# Substitutions in a minibinder against a bacterial DUF6984 domain-containing protein

Target, a DUF6984 domain-containing protein: MIRLQPLPIYREPAAHERKLMDLLVAPDFPGVEQIREQLRSCNVREIDDEGSLGLQIQSAVTASVITRVPVELYAPDMDGFDVHVLLHVVDGICQEIEIYKDAPGPIRKLPERWNYFVPSSGGSNP

Starting binder: QRLDLDDPEDRRLIRRALRYFNQVLRARSLAPIRYGNIEEMYVRDGYVYVRTRNGLHVAPLEDVLR

Structure prediction before any mutation:
């Protein structure tokens, strides 16, 4: 049995986390209005060293998204490797904002400007 | 063999695989994999597979986990 570290408690989002949430819901995609409602009043907890967030959604509204990750942000870090921000929606409820970099090592500076990818079809991520 | 997005071990493997493939693609000046374009991801016979609309990316599991 691997000894588990205690998970952080849920807290209100920090300003930079709120900004990421605002960016994730800026484009138009199926379910985005309900996701915006969910994220307006959510709590977060840190789940890794790259800034990924577990989400605690308190709204009863569900989002009819076409895929688990309906929106992705991406932009290069200072070393040129892309950082990705993925919104995971499961059973209509936002579960996680996953952040990862395309190279080993830490994200040196979280990008301020992002490119968007919004899937156009309901392709399933397995 | 299909990777389960609700399984933490599978999620870590998926992240490692995307990192691996995107480094390879970048080295060849090719477009990286966008998560929303992934149609399936699985492990078979010691290889990791990521299928997108543009094709199938394959690498030995040991290289992905390096």
């Amino acid at each position: 049995m691997i000894r588990l570290q205690p998970l952080p408690i849920y807290r209100e989002p920090a300003a930079h986390e709120r900004k990421l949430m605002d960016l994730l819901v800026a484009p138009d995609f199926p379910g985005v209005e309900q996701i915006r409602e969910q994220l307006r009043s959510c709590n977060v907890r840190e789940i890794d060293d790259e800034g990924s967030l577990g989400l605690q959604i308190q709204s009863a509204v569900t989002a009819s998204v076409i895929t688990r990750v309906p929106v992705e942000l991406y932009a290069p870090d200072m070393d040129g490797f892309d950082v990705h921000v993925l919104l995971h929606v499961v059973d209509g409820i936002c579960q996680e904002i996953e952040i990862y970099k395309d190279a080993p090592g830490p994200i040196r500076k979280l990008p301020e400007r992002w490119n968007y990818f919004v899937p156009s079809s309901g392709g399933s991520n397995p | 063999q299909r990777l389960d997005l609700d399984d933490p071990e599978d999620r870590r493997l998926i992240r490692r695989a995307l990192r691996y493939f995107n480094q390879v693609l970048r080295a060849r000046s090719l477009a990286p994999i966008r998560y929303g374009n992934i149609e399936e991801m699985y492990v078979r016979d010691g290889y990791v597979y990521v299928r997108t609309r543009n094709g199938l990316h394959v690498a030995p599991l040991e290289d992905v986990l390096r």

All structures and effects on binding described here were computed predictions, not measurements.

## Lysine in place of Gln23

Gln23, in the binder's first helix, lay against target Phe81, Asp102 and Ala103 and hydrogen-bonded to the Asp102 backbone. With lysine in its place, the design was predicted to be a worse binder, and it could not be placed reliably on the target. Lysine may have been unable to reproduce the amide's hydrogen bond. The starting binder remained the current lead.

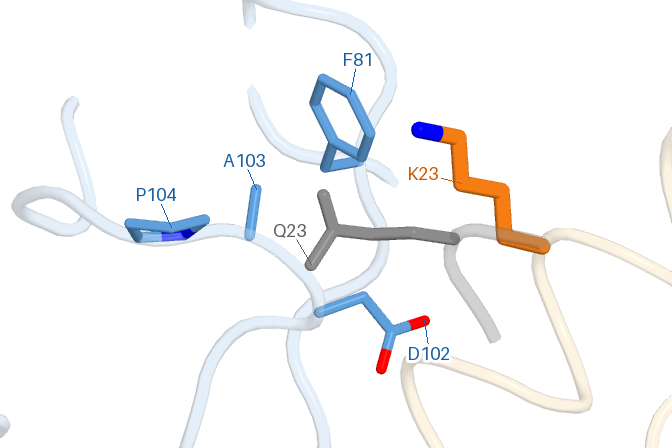
Lysine (orange) in place of binder Gln23 (gray), with target Phe81, Asp102, Ala103 and Pro104 (blue). The close-ups each come from a single predicted structure, whose polar contacts are dashed; the text counts only contacts that most of the models share.

## Valine in place of Ile14

Binder Ile14, in the same helix, had no persistent contact with the target. Valine in its place seemed inconsequential for predicted binding and was not kept. It made no lasting contact either, so one methyl group probably mattered little here.

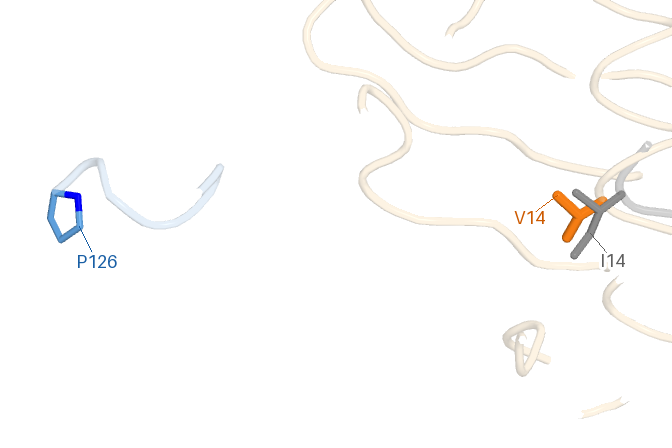
Valine in place of binder Ile14, with target Pro126.

## Threonine in place of Tyr35

The binder's loop residue Tyr35 rested on target Val69 and Leu86, while its backbone hydrogen-bonded to Glu72. As a result of substituting threonine, predicted affinity was lost, and no dependable binding mode emerged. Threonine retains the backbone groups but was probably too short to reach the hydrophobic pair.

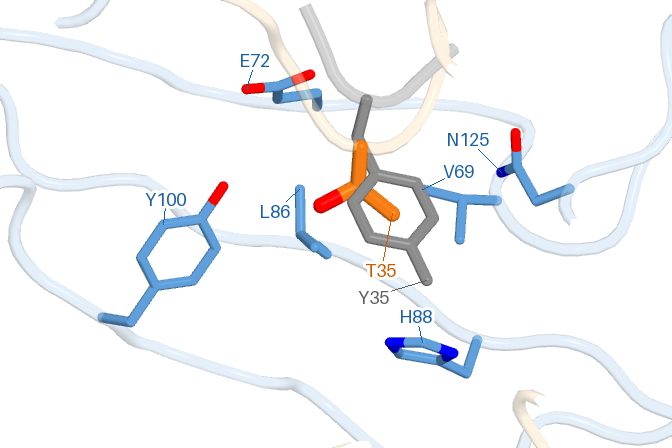
Threonine in place of binder Tyr35, overlaid on the earlier pose, with target Val69, Glu72 and Leu86.

## Tryptophan, arginine, methionine and leucine in place of Asp6, Pro32, Gly36 and Ile38

Four binder loop residues changed together. Asp6 had formed a salt bridge with target Arg68. Pro32 had only grazed target Asp82, as Gly36 had Glu72, Phe117 and Pro119, and Ile38 had Ser124.

Against this target, the combination was computed to be unfavorable, and its contacts were uncertain. Removing the salt bridge or altering the loop's shape, which proline and glycine often govern, could have been responsible.

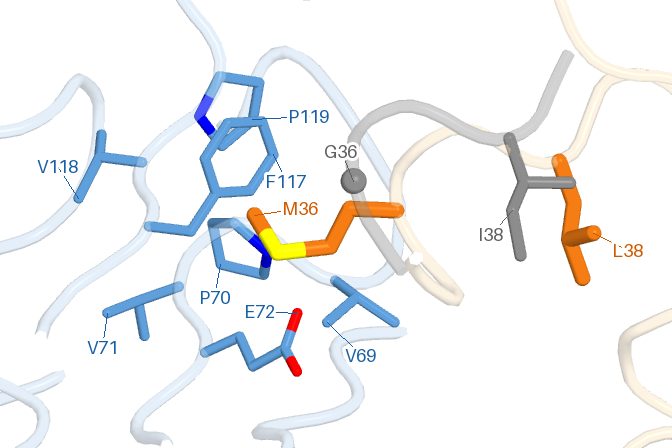
Methionine and leucine in place of binder Gly36 and Ile38, with target Val69, Glu72, Phe117 and Pro119.

## Proline in place of Arg11

Binder Arg11 formed salt bridges with target Glu96 and Glu98 and a hydrogen bond with His88, despite lying near the target's positive Arg68. The verdict on proline in its place was reduced predicted binding, with no reliable placement. Proline removed the charge and may also have distorted the first helix.

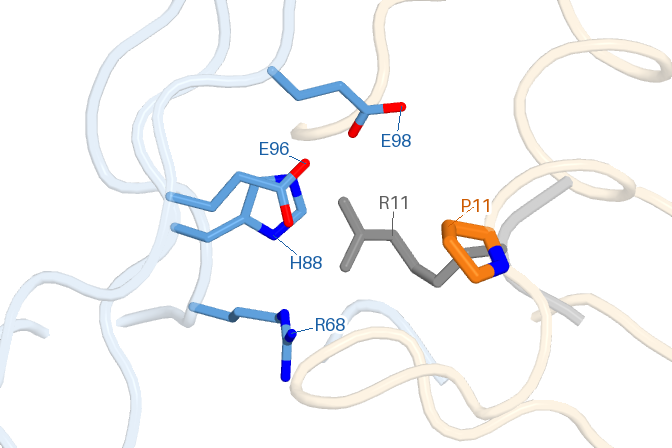
Proline in place of binder Arg11, overlaid on the earlier pose, with target Arg68, His88, Glu96 and Glu98.

## Phenylalanine, glutamine, tryptophan and glutamine in place of Leu5, Arg15, Tyr35 and Asn37

Of the binder residues replaced here, helical Arg15 had paired with target Asp48, Glu50 and Glu98. In the loops, Leu5 had touched target Arg68 and Pro126, Tyr35 the Val69 and Leu86 patch, and Asn37 target Phe117.

The prediction was for a worse binder, and the complex was poorly defined. Neutralizing Arg15 beside an acidic cluster was a plausible cause, although the four effects could not be separated.

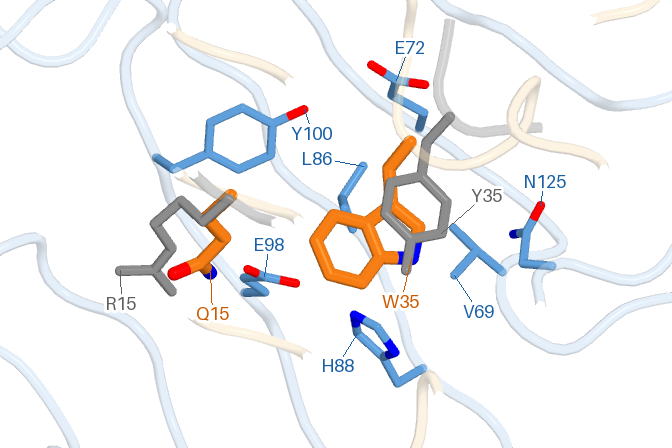
Glutamine and tryptophan in place of binder Arg15 and Tyr35, overlaid on the earlier pose, with target Val69, Leu86, Glu98 and Tyr100.

## Glycine in place of Ser29

Binder Ser29 lay in the loop after the first helix, without a regular partner on the target. Glycine in its place seemed favorable to predicted binding, and this design became the current lead.

Gly29 had no regular partner either, but binder Pro32 now settled against target His84, while binder Gln23 lost contact with target Ala103. Glycine permits backbone angles that other residues resist, which may have helped the loop fit.

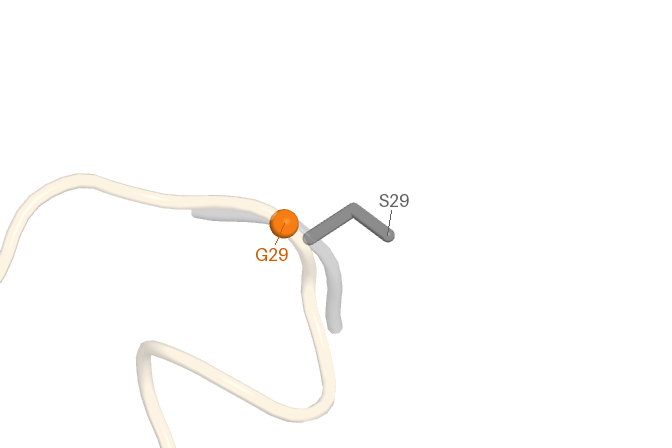
Glycine in place of binder Ser29, with no target residue near enough to draw.

## Phenylalanine, methionine, alanine and methionine in place of Leu5, Arg11, Leu18 and Gln23

These substitutions affected the current lead's opening loop and first helix. Leu5 had touched target Arg68, Arg11 had paired with target Glu96 and Glu98, Leu18 had met target Tyr100, and Gln23 had engaged target Phe81 and Asp102.

As a result of the substitutions, much predicted affinity was lost, and no credible arrangement remained. Removing salt bridges and a hydrogen bond together probably contributed, in keeping with the single substitutions at positions 11 and 23.

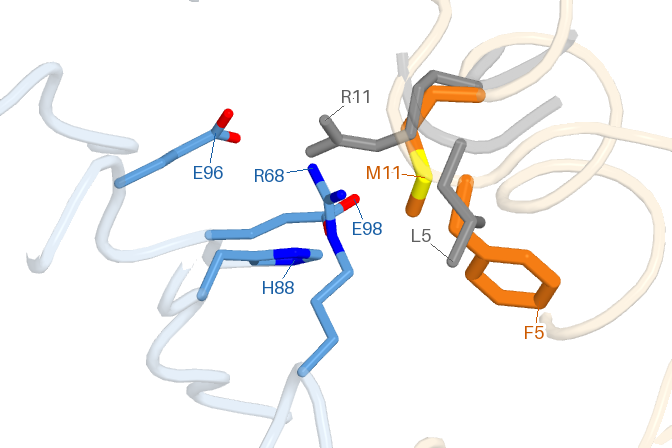
Methionine and phenylalanine in place of binder Arg11 and Leu5, overlaid on the earlier pose, with target Arg68, Glu96 and Glu98.

## Tyrosine in place of Arg15

Binder Arg15 bridged target Asp48, Glu50 and Glu98 and leaned on Tyr100. Tyrosine here was computed to be strongly unfavorable, leaving the binder's position unresolved. A rigid, neutral ring presumably could not stand in for a flexible, positive side chain among carboxylates.

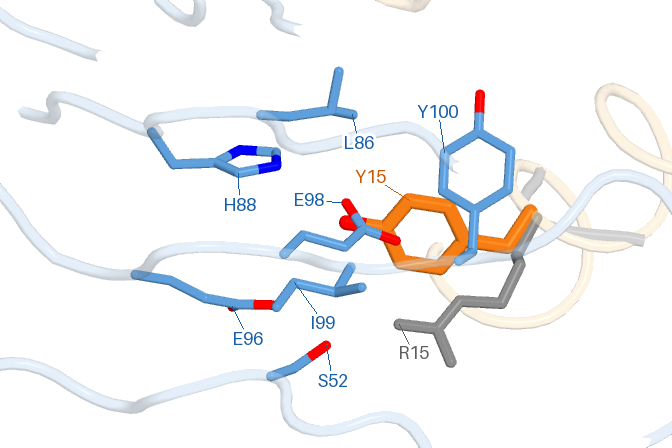
Tyrosine in place of binder Arg15, overlaid on the earlier pose, with target Glu96, Glu98 and Tyr100.

## Glycine in place of Arg26

Late in the first helix, binder Arg26 hydrogen-bonded to the backbone of target Gly80 and lay against Phe81. The verdict on glycine in its place was reduced predicted binding.

Gly26 held no lasting contact, and the binder shifted. Its Arg15 and Arg19 lost salt bridges to target Asp48 and Glu50, respectively, and its Leu18 left target Tyr100. New links from binder Arg19 to the target Asp102 backbone and from binder Arg34 to target Glu72 apparently did not compensate. A long side chain here probably helped anchor the helix.

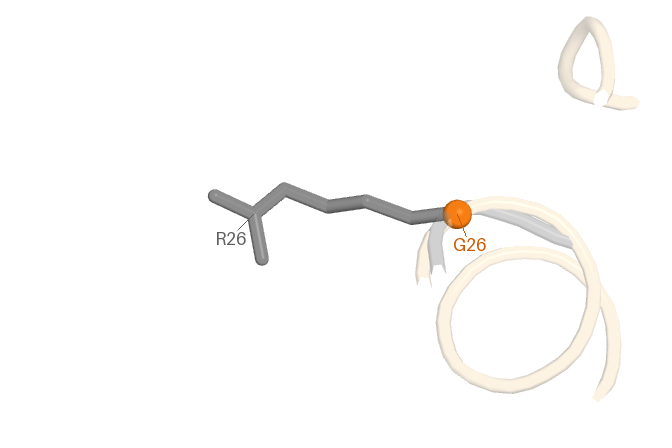
Glycine in place of binder Arg26, with the earlier binder overlaid on the new pose and no target residue near enough to draw.

## Isoleucine in place of Pro32

In the current lead's loop, Pro32 rested on target His84. With isoleucine in its place, the design was predicted to be a far worse binder, with no trustworthy contacts. Both residues are nonpolar, so proline's compact shape or backbone constraint was probably what mattered.

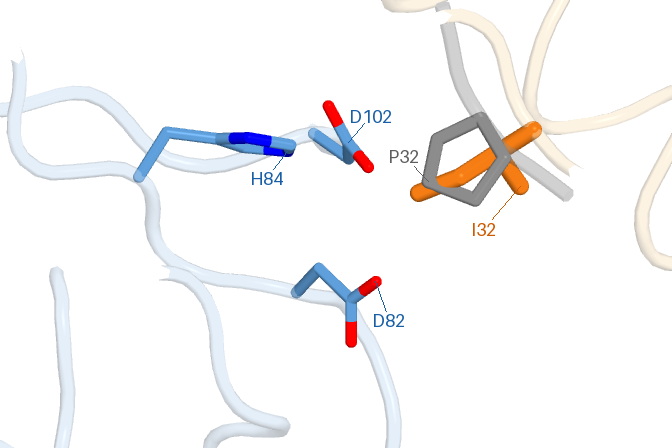
Isoleucine in place of binder Pro32, with target Asp82, His84 and Asp102.

## Alanine, valine, glutamine and arginine in place of Arg11, Ile14, Asn37 and Glu39

Binder Arg11 had paired with target Glu96 and Glu98, and binder Asn37 had touched target Phe117. Neither helical Ile14 nor Glu39, in the binder's first strand, had a consistent partner.

Replacing all four seemed highly unfavorable to predicted binding, and the interface could not be defined. Suspicion fell on the removal of Arg11, since valine at position 14 had been neutral earlier, but the other substitutions could have contributed.

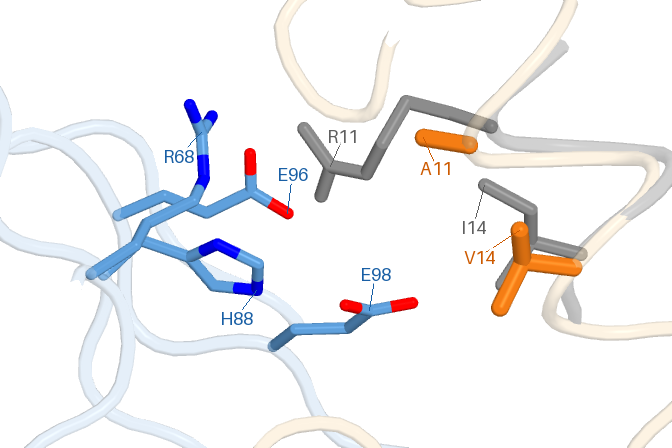
Alanine and valine in place of binder Arg11 and Ile14, overlaid on the earlier pose, with target Arg68, Glu96 and Glu98.

## Threonine in place of Tyr35, alongside Gly29

In the current lead, Tyr35 touched target His88 as well as Val69 and Leu86, and kept its backbone bond to Glu72. As a result of substituting threonine, predicted affinity fell sharply. Again no settled complex emerged, supporting the inference that this patch needed a larger side chain.

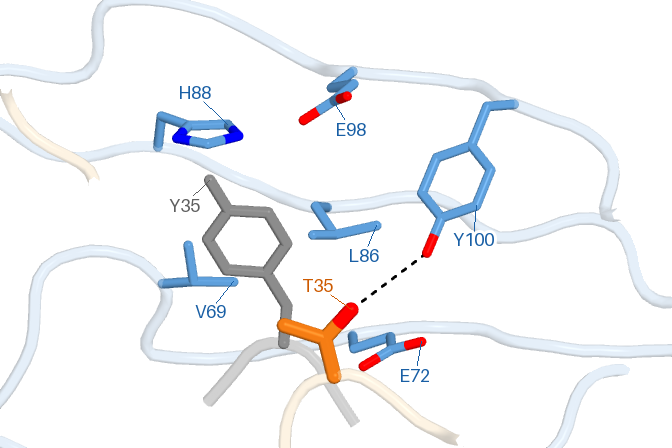
Threonine in place of binder Tyr35, with target Val69, Glu72, Leu86 and His88.

## Phenylalanine in place of Arg34

The binder's loop residue Arg34 lay against target Tyr74 and Phe117 and hydrogen-bonded to Tyr74. Phenylalanine here was computed to be strongly favorable, and it joined Gly29 in the current lead.

Phe34 gave up the hydrogen bond but kept both aromatic neighbors. These rings on the target's strands probably suited another ring better than a charged group, which is costly to withdraw from water.

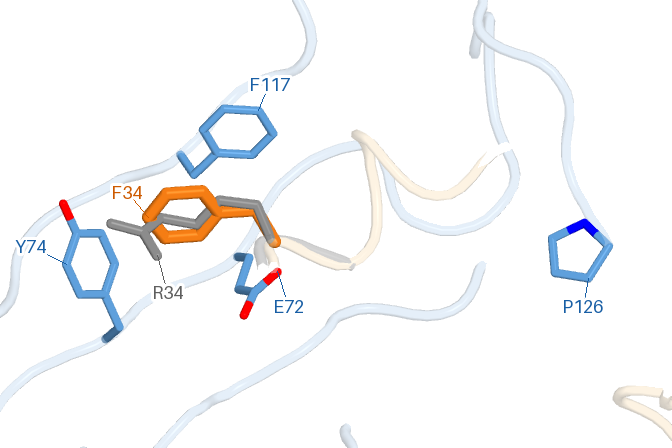
Phenylalanine in place of binder Arg34, with target Glu72, Tyr74 and Phe117.

## Histidine, lysine, leucine and alanine in place of Gln23, Arg26, Ala27 and Arg53

In the binder's first helix, Gln23 had engaged target Asp102, Arg26 had met target Gly80 and Phe81, and Ala27 had lacked a stable contact. The loop residue Arg53 had only brushed target Ser120. The verdict on the four substitutions was improved predicted binding, and all entered the current lead.

His23 kept the hydrogen bond to the target Asp102 backbone and also touched Phe81 and Ala103. Lys26 stayed on target Phe81 and exchanged the Gly80 bond for a salt bridge with Asp82. Leu27 also reached Phe81, while Ala53 had no steady partner. Binder Asn22 moved its hydrogen bond from target Asp102 to Tyr100, which binder Leu18 no longer touched. Fuller coverage of Phe81 and the new charge pair may have helped, but no substitution was isolated.

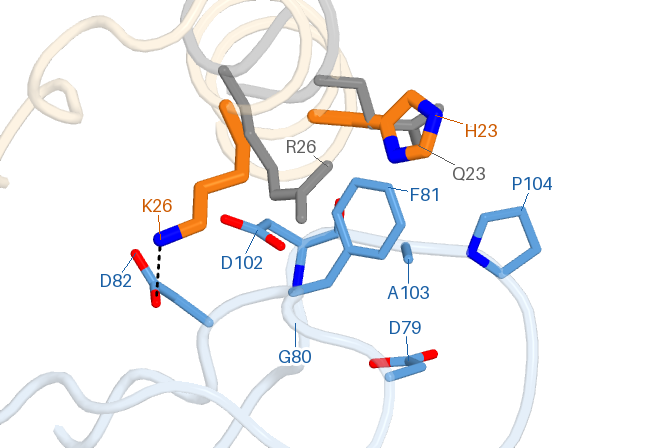
Histidine and lysine in place of binder Gln23 and Arg26, with target Gly80, Phe81, Asp82 and Asp102.

## Lysine in place of Leu27

Binder Leu27 lay on target Phe81. Lysine in its place was predicted to be a neutral change and was not kept. Lys27 still met the ring, probably through its hydrocarbon stem. Binder Leu5, Pro32 and Met41 gained contacts with target Asn125, Tyr74 and Pro126, respectively, without evident benefit.

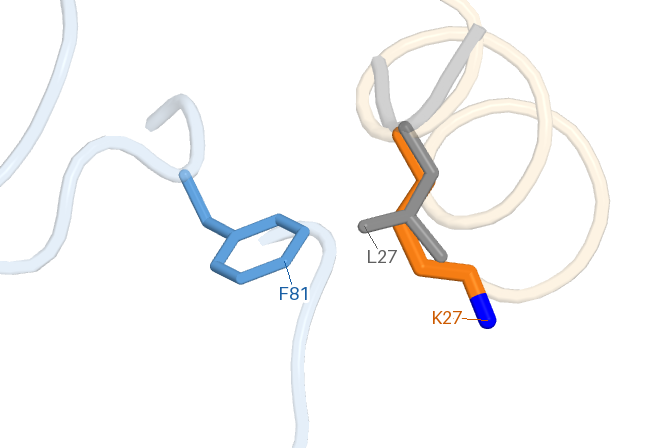
Lysine in place of binder Leu27, with target Phe81.

## Threonine, histidine, isoleucine and isoleucine in place of Arg11, Arg15, His23 and Phe34

The two binder arginines had bridged the target's acidic cluster, His23 had engaged target Phe81, Asp102 and Ala103, and Phe34 had covered target Glu72, Tyr74 and Phe117. Replacing them together seemed very unfavorable to predicted binding, and the design could not be positioned with confidence. The combined loss of charge, hydrogen bonding and aromatic packing was the likely reason.

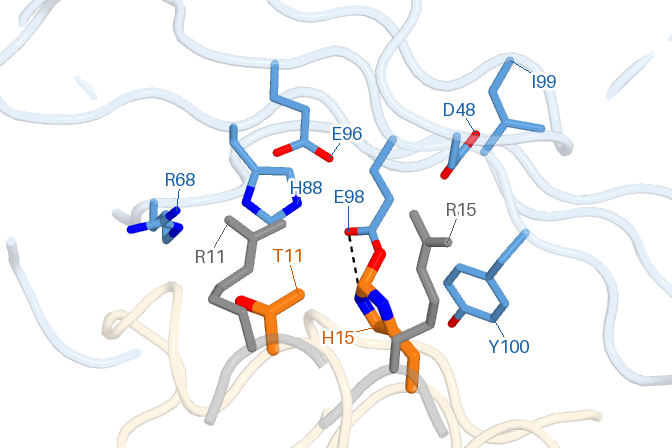
Histidine and threonine in place of binder Arg15 and Arg11, with target Asp48, Glu96, Glu98 and Tyr100.

## The best design and what the predictions favored

The best design carried Gly29, Phe34, His23, Lys26, Leu27 and Ala53. It was predicted to bind far better than the start, through a confidently modelled interface.

Its sequence: QRLDLDDPEDRRLIRRALRYFNHVLKLRGLAPIFYGNIEEMYVRDGYVYVRTANGLHVAPLEDVLR

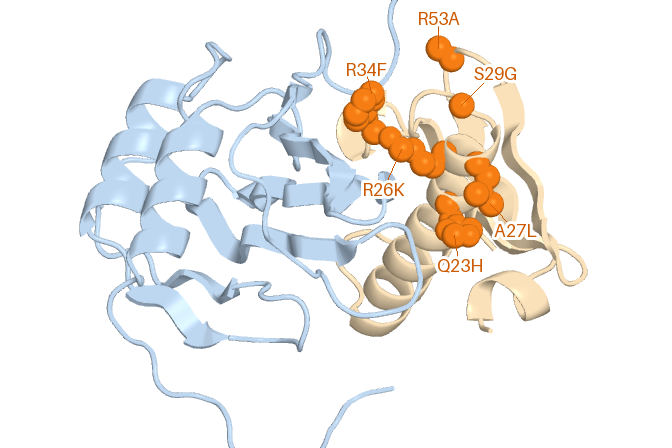
The final complex, with the target pale blue, the binder pale orange and side chains differing from the start as orange spheres.

Along the binder's helix, the predictions favored arginines at positions 11 and 15, facing target Asp48, Glu50, Glu96 and Glu98. Every design replacing either fared worse. Binder Arg19 also paired with target Glu50, and binder Asp6 with target Arg68, though neither was tested alone. Around target Phe81, the preference was for histidine or glutamine at position 23 to bond with the Asp102 backbone, and a long, positive residue at 26. Position 27 accepted leucine or lysine.

In the following binder loop, the predictions favored glycine at 29, proline at 32 against target His84, phenylalanine at 34 against target Tyr74 and Phe117, and tyrosine at 35 over target Val69, Leu86 and His88. They argued against neutralizing the helix's positive face, placing lysine at 23, exchanging Pro32 for isoleucine, or shortening Tyr35 to threonine.